User: The site on this UspA domain protein from Sulfolobaceae mixes exposed strand backbone and hydrophobic side chains with lysines, glutamates and an arginine. How can a nanobody cover the greasy parts while accommodating the charges?

Target: MYKKLLVGYDGSEQARKALLHAIQLAKLHSSKVVAVEAIDSDHFVIEGYYREDHVKIKERIMAHTEDIKRISHEHGIDVEFKVARGPPDQVISKFAEEEDVDLIVLGTRGFKGLKKVFLGSVSSSVAERTKRPVLVVK

Starting nanobody: QLQLVESGGGLVQAGGSLRLSCTASGSTMQMGWFRQGPGKEREFVASIDWLGDSTYYADSVKGRFTISRDNAKNTLYLQMNSLKSEDTAVYYCAANRFWSTRPYFDHWGKGTRVTVSS

This is the structural model for those sequences.
Amino acid sequence: MYKKLLVGYDGSEQARKALLHAIQLAKLHSSKVVAVEAIDSDHFVIEGYYREDHVKIKERIMAHTEDIKRISHEHGIDVEFKVARGPPDQVISKFAEEEDVDLIVLGTRGFKGLKKVFLGSVSSSVAERTKRPVLVVK
Amino acid sequence: QLQLVESGGGLVQAGGSLRLSCTASGSTMQMGWFRQGPGKEREFVASIDWLGDSTYYADSVKGRFTISRDNAKNTLYLQMNSLKSEDTAVYYCAANRFWSTRPYFDHWGKGTRVTVSS
């Protein structure tokens, strides 16, 4: 049975949909829900390495923290939020293995919102990397 | 499994300086230094956030020690100046892989010994 659910989160609408589905599963199975966000190093290279860039990244993470707290309150399910540096597919897959996650829940699109793609690059790469069940939410 | 390896410890005269390094086997979020003196409990020395721009120091080392990190090398540093005999301890590198609102340091190095002589 599902004891621990992992959600890939980036603040996008698709990630929010994935989180809401995980919450419904958690209500049915009394599951723990953990949302994980990756800080990709490519973002630093594009924007440079300045103090203002660090402030924006921290503000984004704090905004995502508040968003998840609000969703957790609204649905009555505690959702942990964790952040790591690295490519999203690697961060998600490694967390799932290290924390013995029962199900990985992802949106169909990544940060870019490529609507023409059936599976986003993150969700398809995660599915290739892990033997754990993956649920992709449209 | 994340591994942390300290280096740079040694014998130094009071008033001297020493630089500690800690290399992590992978990416980390928060990192810090702790120390344990003879017959004492392990105590916090300094910590640094994942971006390298937020630092915190124990009062006993403020103004003398500087923590920094190089994320490209997965390496943490502690520059120790104006060393005192009270700074004699085994210094431990600590880290977490994941930032959260309730962070713990859950990975530890084996430590490097610093001895400050009179």
């Amino acid at each position: 049975m599902y004891k621990k659910l992992l959600v890939g989160y980036d603040g996008s609408e698709q990630a929010r949909k994935a989180l809401l589905h995980a919450i419904q599963l958690a209500k049915l199975h009394s599951s723990k829900v953990v949302a994980v966000e990756a800080i990709d190093s490519d973002h630093f290279v594009i924007e440079g390495y300045y103090r203002e860039d660090h402030v924006k990244i921290k503000e984004r993470i704090m905004a995502h923290t508040e968003d998840i707290k609000r969703i957790s309150h609204e649905h009555g399910i505690d959702v942990e939020f964790k952040v790591a540096r690295g490519p999203p597919d690697q961060v998600i897959s490694k967390f799932a293995e290290e924390e013995d996650v029962d199900l990985i829940v992802l949106g169909t699109r990544g940060f870019k919102g490529l609507k023409k793609v059936f599976l986003g690059s993150v969700s398809s790469s995660v599915a290739e990397r892990t033997k754990r069940p993956v649920l992709v939410v449209k | 499994q994340l591994q942390l390896v300290e280096s740079g410890g040694g014998l130094v005269q009071a008033g001297g300086s020493l630089r500690l390094s800690c290399t992590a086997s992978g990416s980390t979020m928060q990192m810090g230094w702790f120390r344990q003196g003879p017959g004492k409990e392990r105590e916090f020395v300094a910590s640094i956030d994942w971006l390298g721009d937020s630092t915190y120091y124990a009062d006993s080392v403020k103004g003398r020690f500087t923590i920094s990190r190089d994320n490209a090398k997965n390496t943490l540093y502690l520059q120790m100046n104006s060393l005192k005999s009270e700074d004699t301890a085994v210094y431990y590198c600590a880290a977490n892989r994941f930032w959260s609102t309730r962070p713990y340091f859950d990975h530890w190095g084996k430590g490097t010994r610093v001895t400050v002589s009179s």

Reply: Burying nonpolar surface is generally favorable, but a charge or backbone group that loses its water needs a new partner. All structures and outcomes here are computed predictions, untested by experiment. Numbering runs sequentially along each chain, with no antibody scheme, and mutations are always in the binder.

User: Binder W99 rests against target I61, M62 and V83, and its backbone hydrogen-bonds to that of V83. After W99->D, does binding go down?

Reply: Yes, predicted binding goes down, and no reliable pose emerges. Aspartate probably cannot replace a large ring on this hydrophobic patch. The starting design remains the current lead.

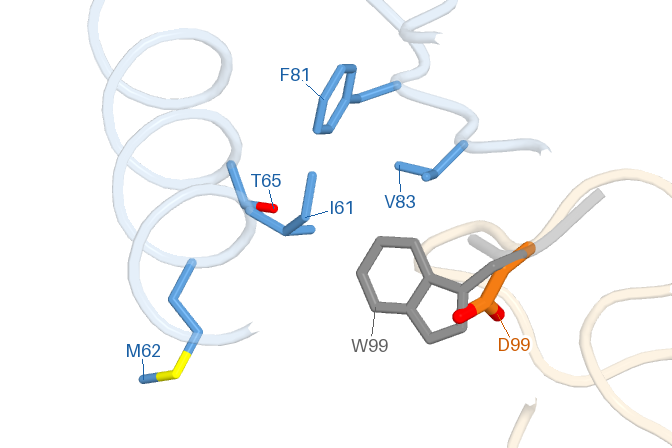
W99->D beside target I61, M62 and V83, with the old side chain gray, the new one orange and target residues blue. Each close-up shows one of several predicted models, with close polar atoms joined by dashes; a bond that most other predictions lack is treated as absent in the text.

User: Binder L51 touches target F44, H54 and K58, while binder T101 grazes target T65. What is the net effect of L51->F with T101->N?

Reply: Essentially none is predicted, so neither is kept. F51 lies against target I57 and K58, and N101 still grazes T65. Binder W50 moves from target I39 to H54, and two hydrogen bonds elsewhere disappear, so gains and losses may cancel.

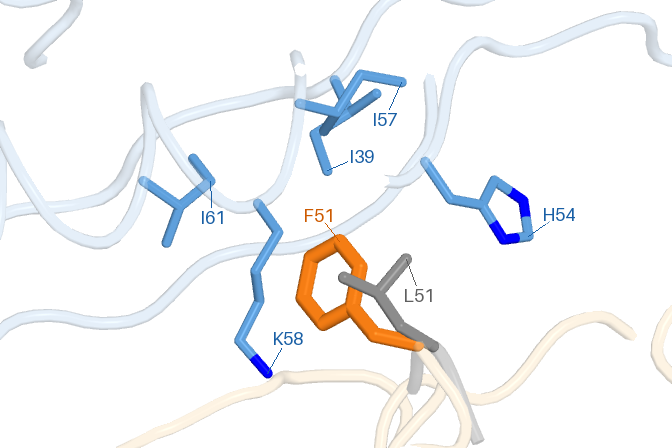
L51->F near target H54, I57 and K58, with the old binder laid onto the new pose.

User: Binder R97 forms a salt bridge with target E98 but sits near the target's positive K94. How does R97->A, together with L51->Q at the leucine just discussed, affect the bound state?

Reply: The modelled bound state is strongly destabilised, with no trustworthy pose. Losing both nonpolar packing and a salt bridge could explain it, but their shares cannot be separated.

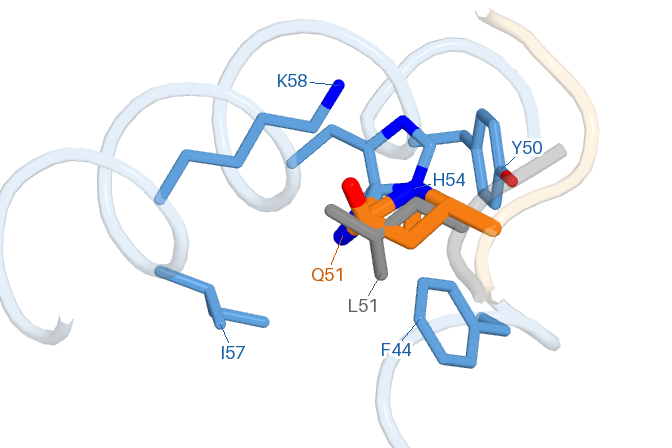
L51->Q near target F44, H54 and K58.

User: Binder M29 lies along target V83, A84 and R85. If M29->L were the only difference, would binding remain the same?

Reply: No, it is predicted to fall sharply, and the binder cannot be placed with confidence. Leucine is also hydrophobic, so shape is the likely issue: its branch may fit poorly where flexible methionine follows the strand.

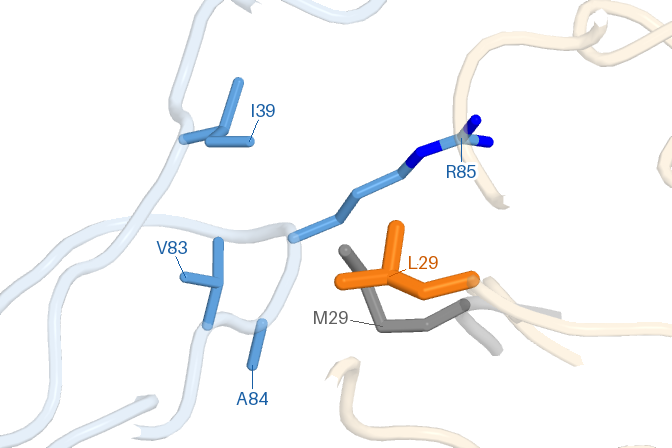
M29->L beside target V83, A84 and R85.

User: Binder F98 sits against target K82, A84 and F95. If F98->Y were made along with M29->L, would binding suffer?

Reply: Yes, predicted binding suffers badly, again without a dependable pose. M29->L alone already does that, so this variant says little about tyrosine.

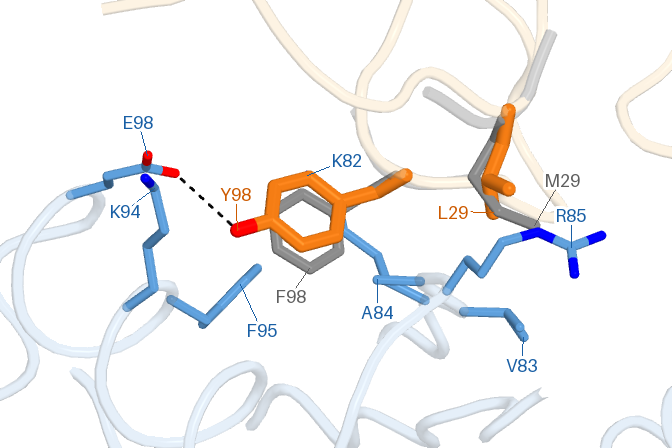
F98->Y and M29->L with target K82, A84, R85 and F95.

User: Binder S27 only brushes target R85. After S27->L, does binding go down?

Reply: No, predicted binding goes up instead, and this variant becomes the current lead. L27 packs against target R85, probably using the hydrocarbon part of the arginine. That seems to outweigh a lost hydrogen bond between binder D53 and target H54.

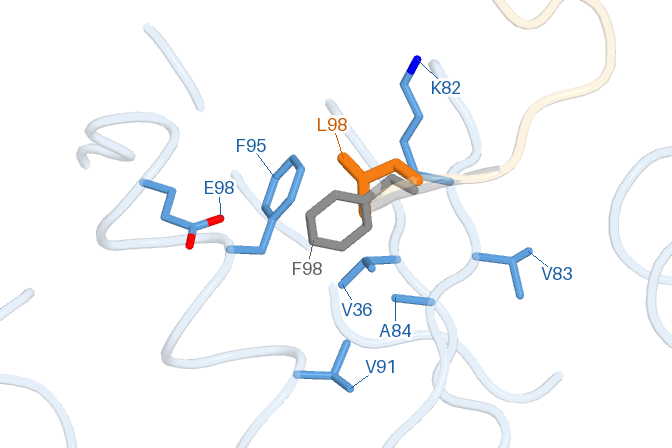
F98->L beside target K82, A84 and F95.

User: A separate variant, which precedes S27->L in the series, carries only F98->L on the starting design, replacing the ring that meets target K82, A84 and F95. What is its net effect against that design?

Reply: A large net loss in predicted binding, with no credible pose. This patch probably needs a broad aromatic face, which leucine lacks. The mutation is dropped, and only S27->L carries forward.

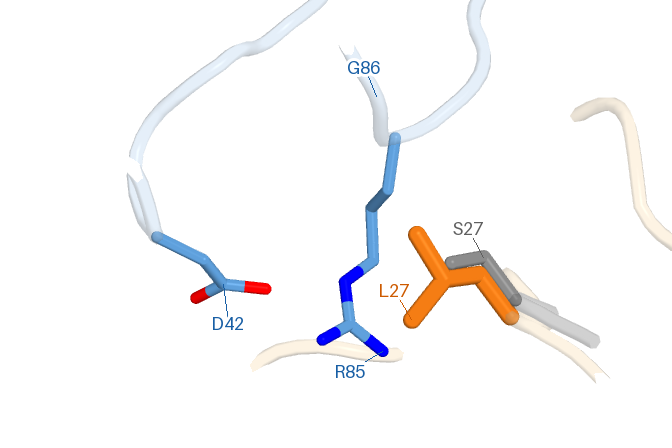
S27->L near target D42, R85 and G86.

User: Binder T28 makes a backbone hydrogen bond to target R85. How would you characterise the impact of T28->E on the current lead's bound state?

Reply: It is greatly destabilised in the prediction. E28 finds no steady contact, despite the prospect of pairing with an arginine. Because the lost bond involves backbone, threonine may be helping to hold the loop in shape. T28 stays.

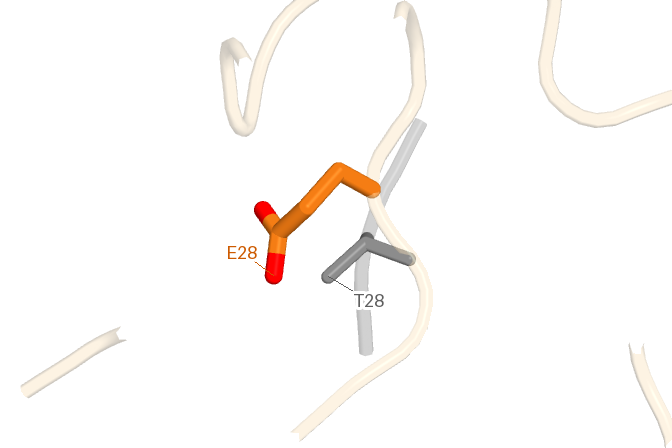
T28->E, with no target residue close enough to be drawn.

User: Returning to the binder ring on target K82, A84 and F95, if F98->Y were the only difference from the current lead, would binding remain the same?

Reply: No, it is predicted to increase. Y98 retains that packing and adds a hydrogen bond to target E98, so the hydroxyl plausibly reaches a polar partner at the rim while the ring covers the patch. This suggests that M29->L drives the loss in the earlier pair. The current lead now carries L27 and Y98.

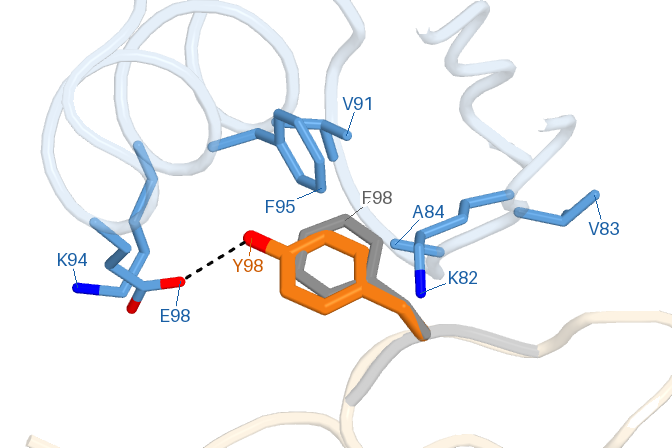
F98->Y among target K82, A84, F95 and E98.

User: Binder L27 leans on target R85, and binder G52 has no lasting contact. If L27->S and G52->W were made, would binding suffer?

Reply: Yes, it is expected to suffer, so the pair is dropped. W52 reaches target K58 and M62, but S27 only skims R85. Binder D49 loses its salt bridge to target K58, and binder W50 and L51 leave target F44. Undoing the helpful leucine probably contributes, though the tryptophan's own effect is not isolated.

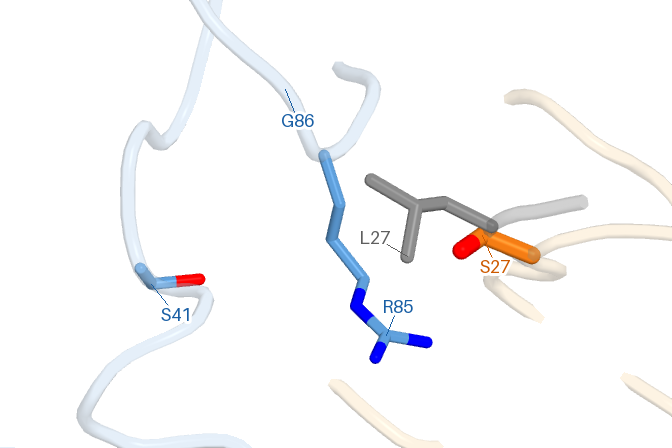
L27->S near target S41, R85 and G86.

User: In the current lead, R97 touches target K94 and pairs with E98, while binder W99 covers target I61 and V83. After R97->N and W99->F, does binding go down?

Reply: Yes, computed binding goes down. F99 keeps the packing partners and backbone bond, but N97 hardly reaches target A84 and K94. The pose shifts, with binder S100 and T101 gaining hydrogen bonds to target E80 and F81, while binder T28 and M29 release target R85 and binder W50 leaves target F44. The missing salt bridge, the smaller ring or both may be responsible.

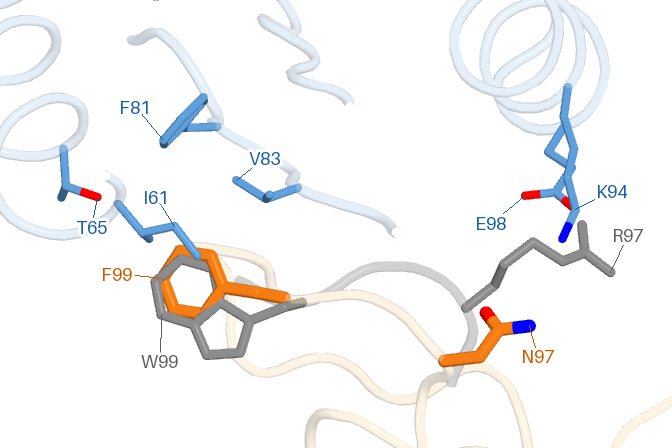
W99->F and R97->N with target I61, V83, K94 and E98.

User: Binder W50 contacts target I39 and F44, and binder S100 lightly touches target F81 and K82. What is the net effect of W50->M with S100->M?

Reply: A large net loss in predicted binding. M50 still meets target I39 and F44, and M100 settles against target K82, so the contacts do not explain the drop. Neither mutation is kept.

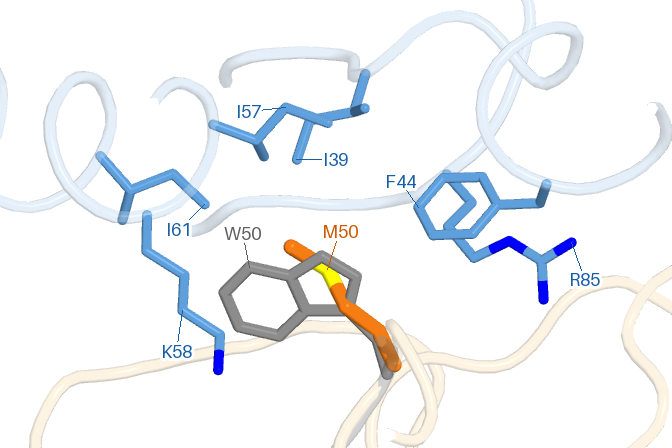
W50->M near target I39, F44 and K58.

User: Binder G52 still has no steady partner, and binder R97 still sits by target K94 and E98. What do G52->W and R97->D do to the bound state?

Reply: The modelled bound state is stabilised, and both mutations join the current lead. D97 forms a salt bridge with target K94, and W52 rests on target M62. The pose shifts: binder L51 gains target I61 and M62, and binder W50 makes a backbone hydrogen bond to target K58. Meanwhile, binder L27 and T28 loosen their hold on target R85, and binder M29 leaves target A84.

Turning repulsion from the lysine into attraction plausibly helps, as may the added helix packing, but neither mutation can be credited alone.

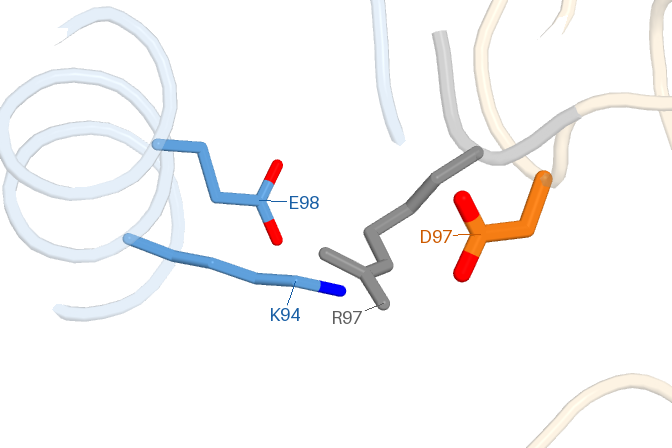
R97->D beside target K94 and E98.

User: Binder L27 now has only a glancing contact with target R85. If L27->S were the only difference, would binding remain the same?

Reply: No, it is predicted to decrease steeply, leaving no reliable pose. So faint a contact does not account for that. Leucine may support the loop's conformation, and it stays.

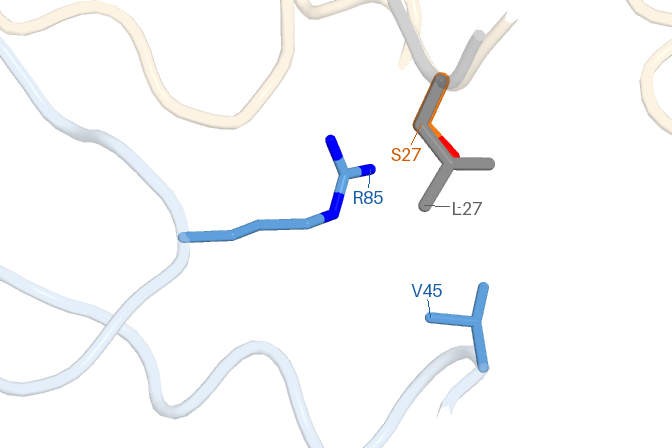
L27->S near target V45 and R85, with the variant laid onto the earlier design's pose.

User: Binder S100 now hydrogen-bonds to target E80. If S100->N were made, would binding suffer?

Reply: No, predicted binding holds about steady. N100 keeps that bond and packs against target E80 and K82, and binder Y104 also bonds to E80. The new polar contacts may only repay the cost of shedding water. The current lead keeps S100.

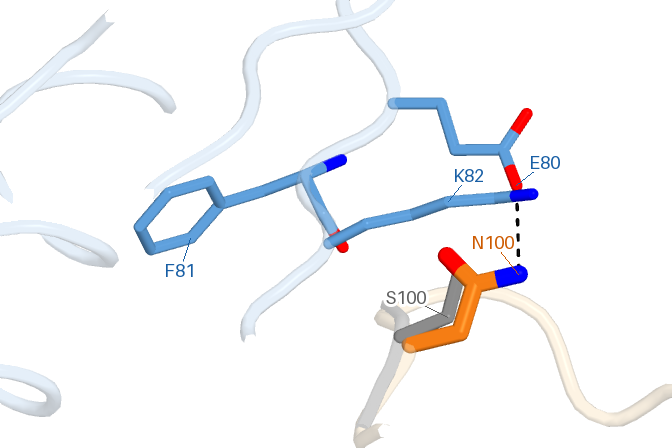
S100->N beside target E80, F81 and K82.

User: Which design comes out best overall?

Reply: The one carrying S27->L, G52->W, R97->D and F98->Y. It is predicted to bind far better than the start, with a confidently modelled interface.

Final nanobody: QLQLVESGGGLVQAGGSLRLSCTASGLTMQMGWFRQGPGKEREFVASIDWLWDSTYYADSVKGRFTISRDNAKNTLYLQMNSLKSEDTAVYYCAANDYWSTRPYFDHWGKGTRVTVSS

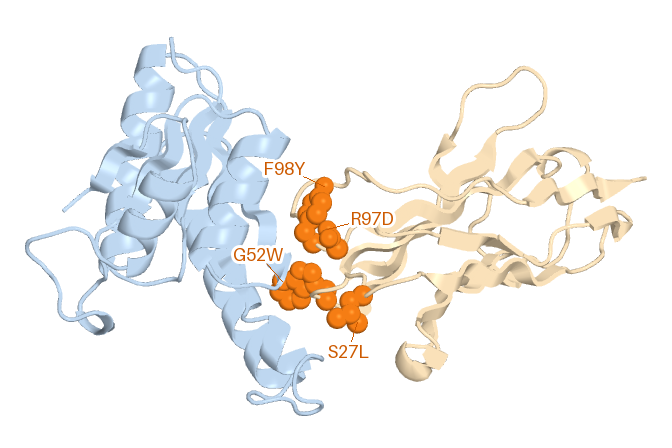
The whole final complex, with the target pale blue, the binder pale orange and side chains that differ from the start as orange spheres.

User: What does this target want from a binder?

Reply: The predictions favor aromatic residues along the target's exposed strand. Binder Y98 covers target K82, A84 and F95, while binder W99 and T101 pair backbone to backbone with target V83 and F81. Large hydrophobic side chains at binder positions 50 to 52 cover target I39 and the helix face bearing K58, I61 and M62.

Around that core they favor complementary polar groups: binder D53 and D97 opposite target K58 and K94, binder R102 opposite target D78, and serine or asparagine at binder position 100 for target E80. They also favor leucine at binder position 27, however slight its final contact.

They disfavor aspartate at binder position 99, leucine at 98 and, at least in the earlier pose, leucine at 29 or glutamate at 28. Even a swap between two hydrophobic residues can be costly here, and extra contacts do not by themselves improve predicted binding.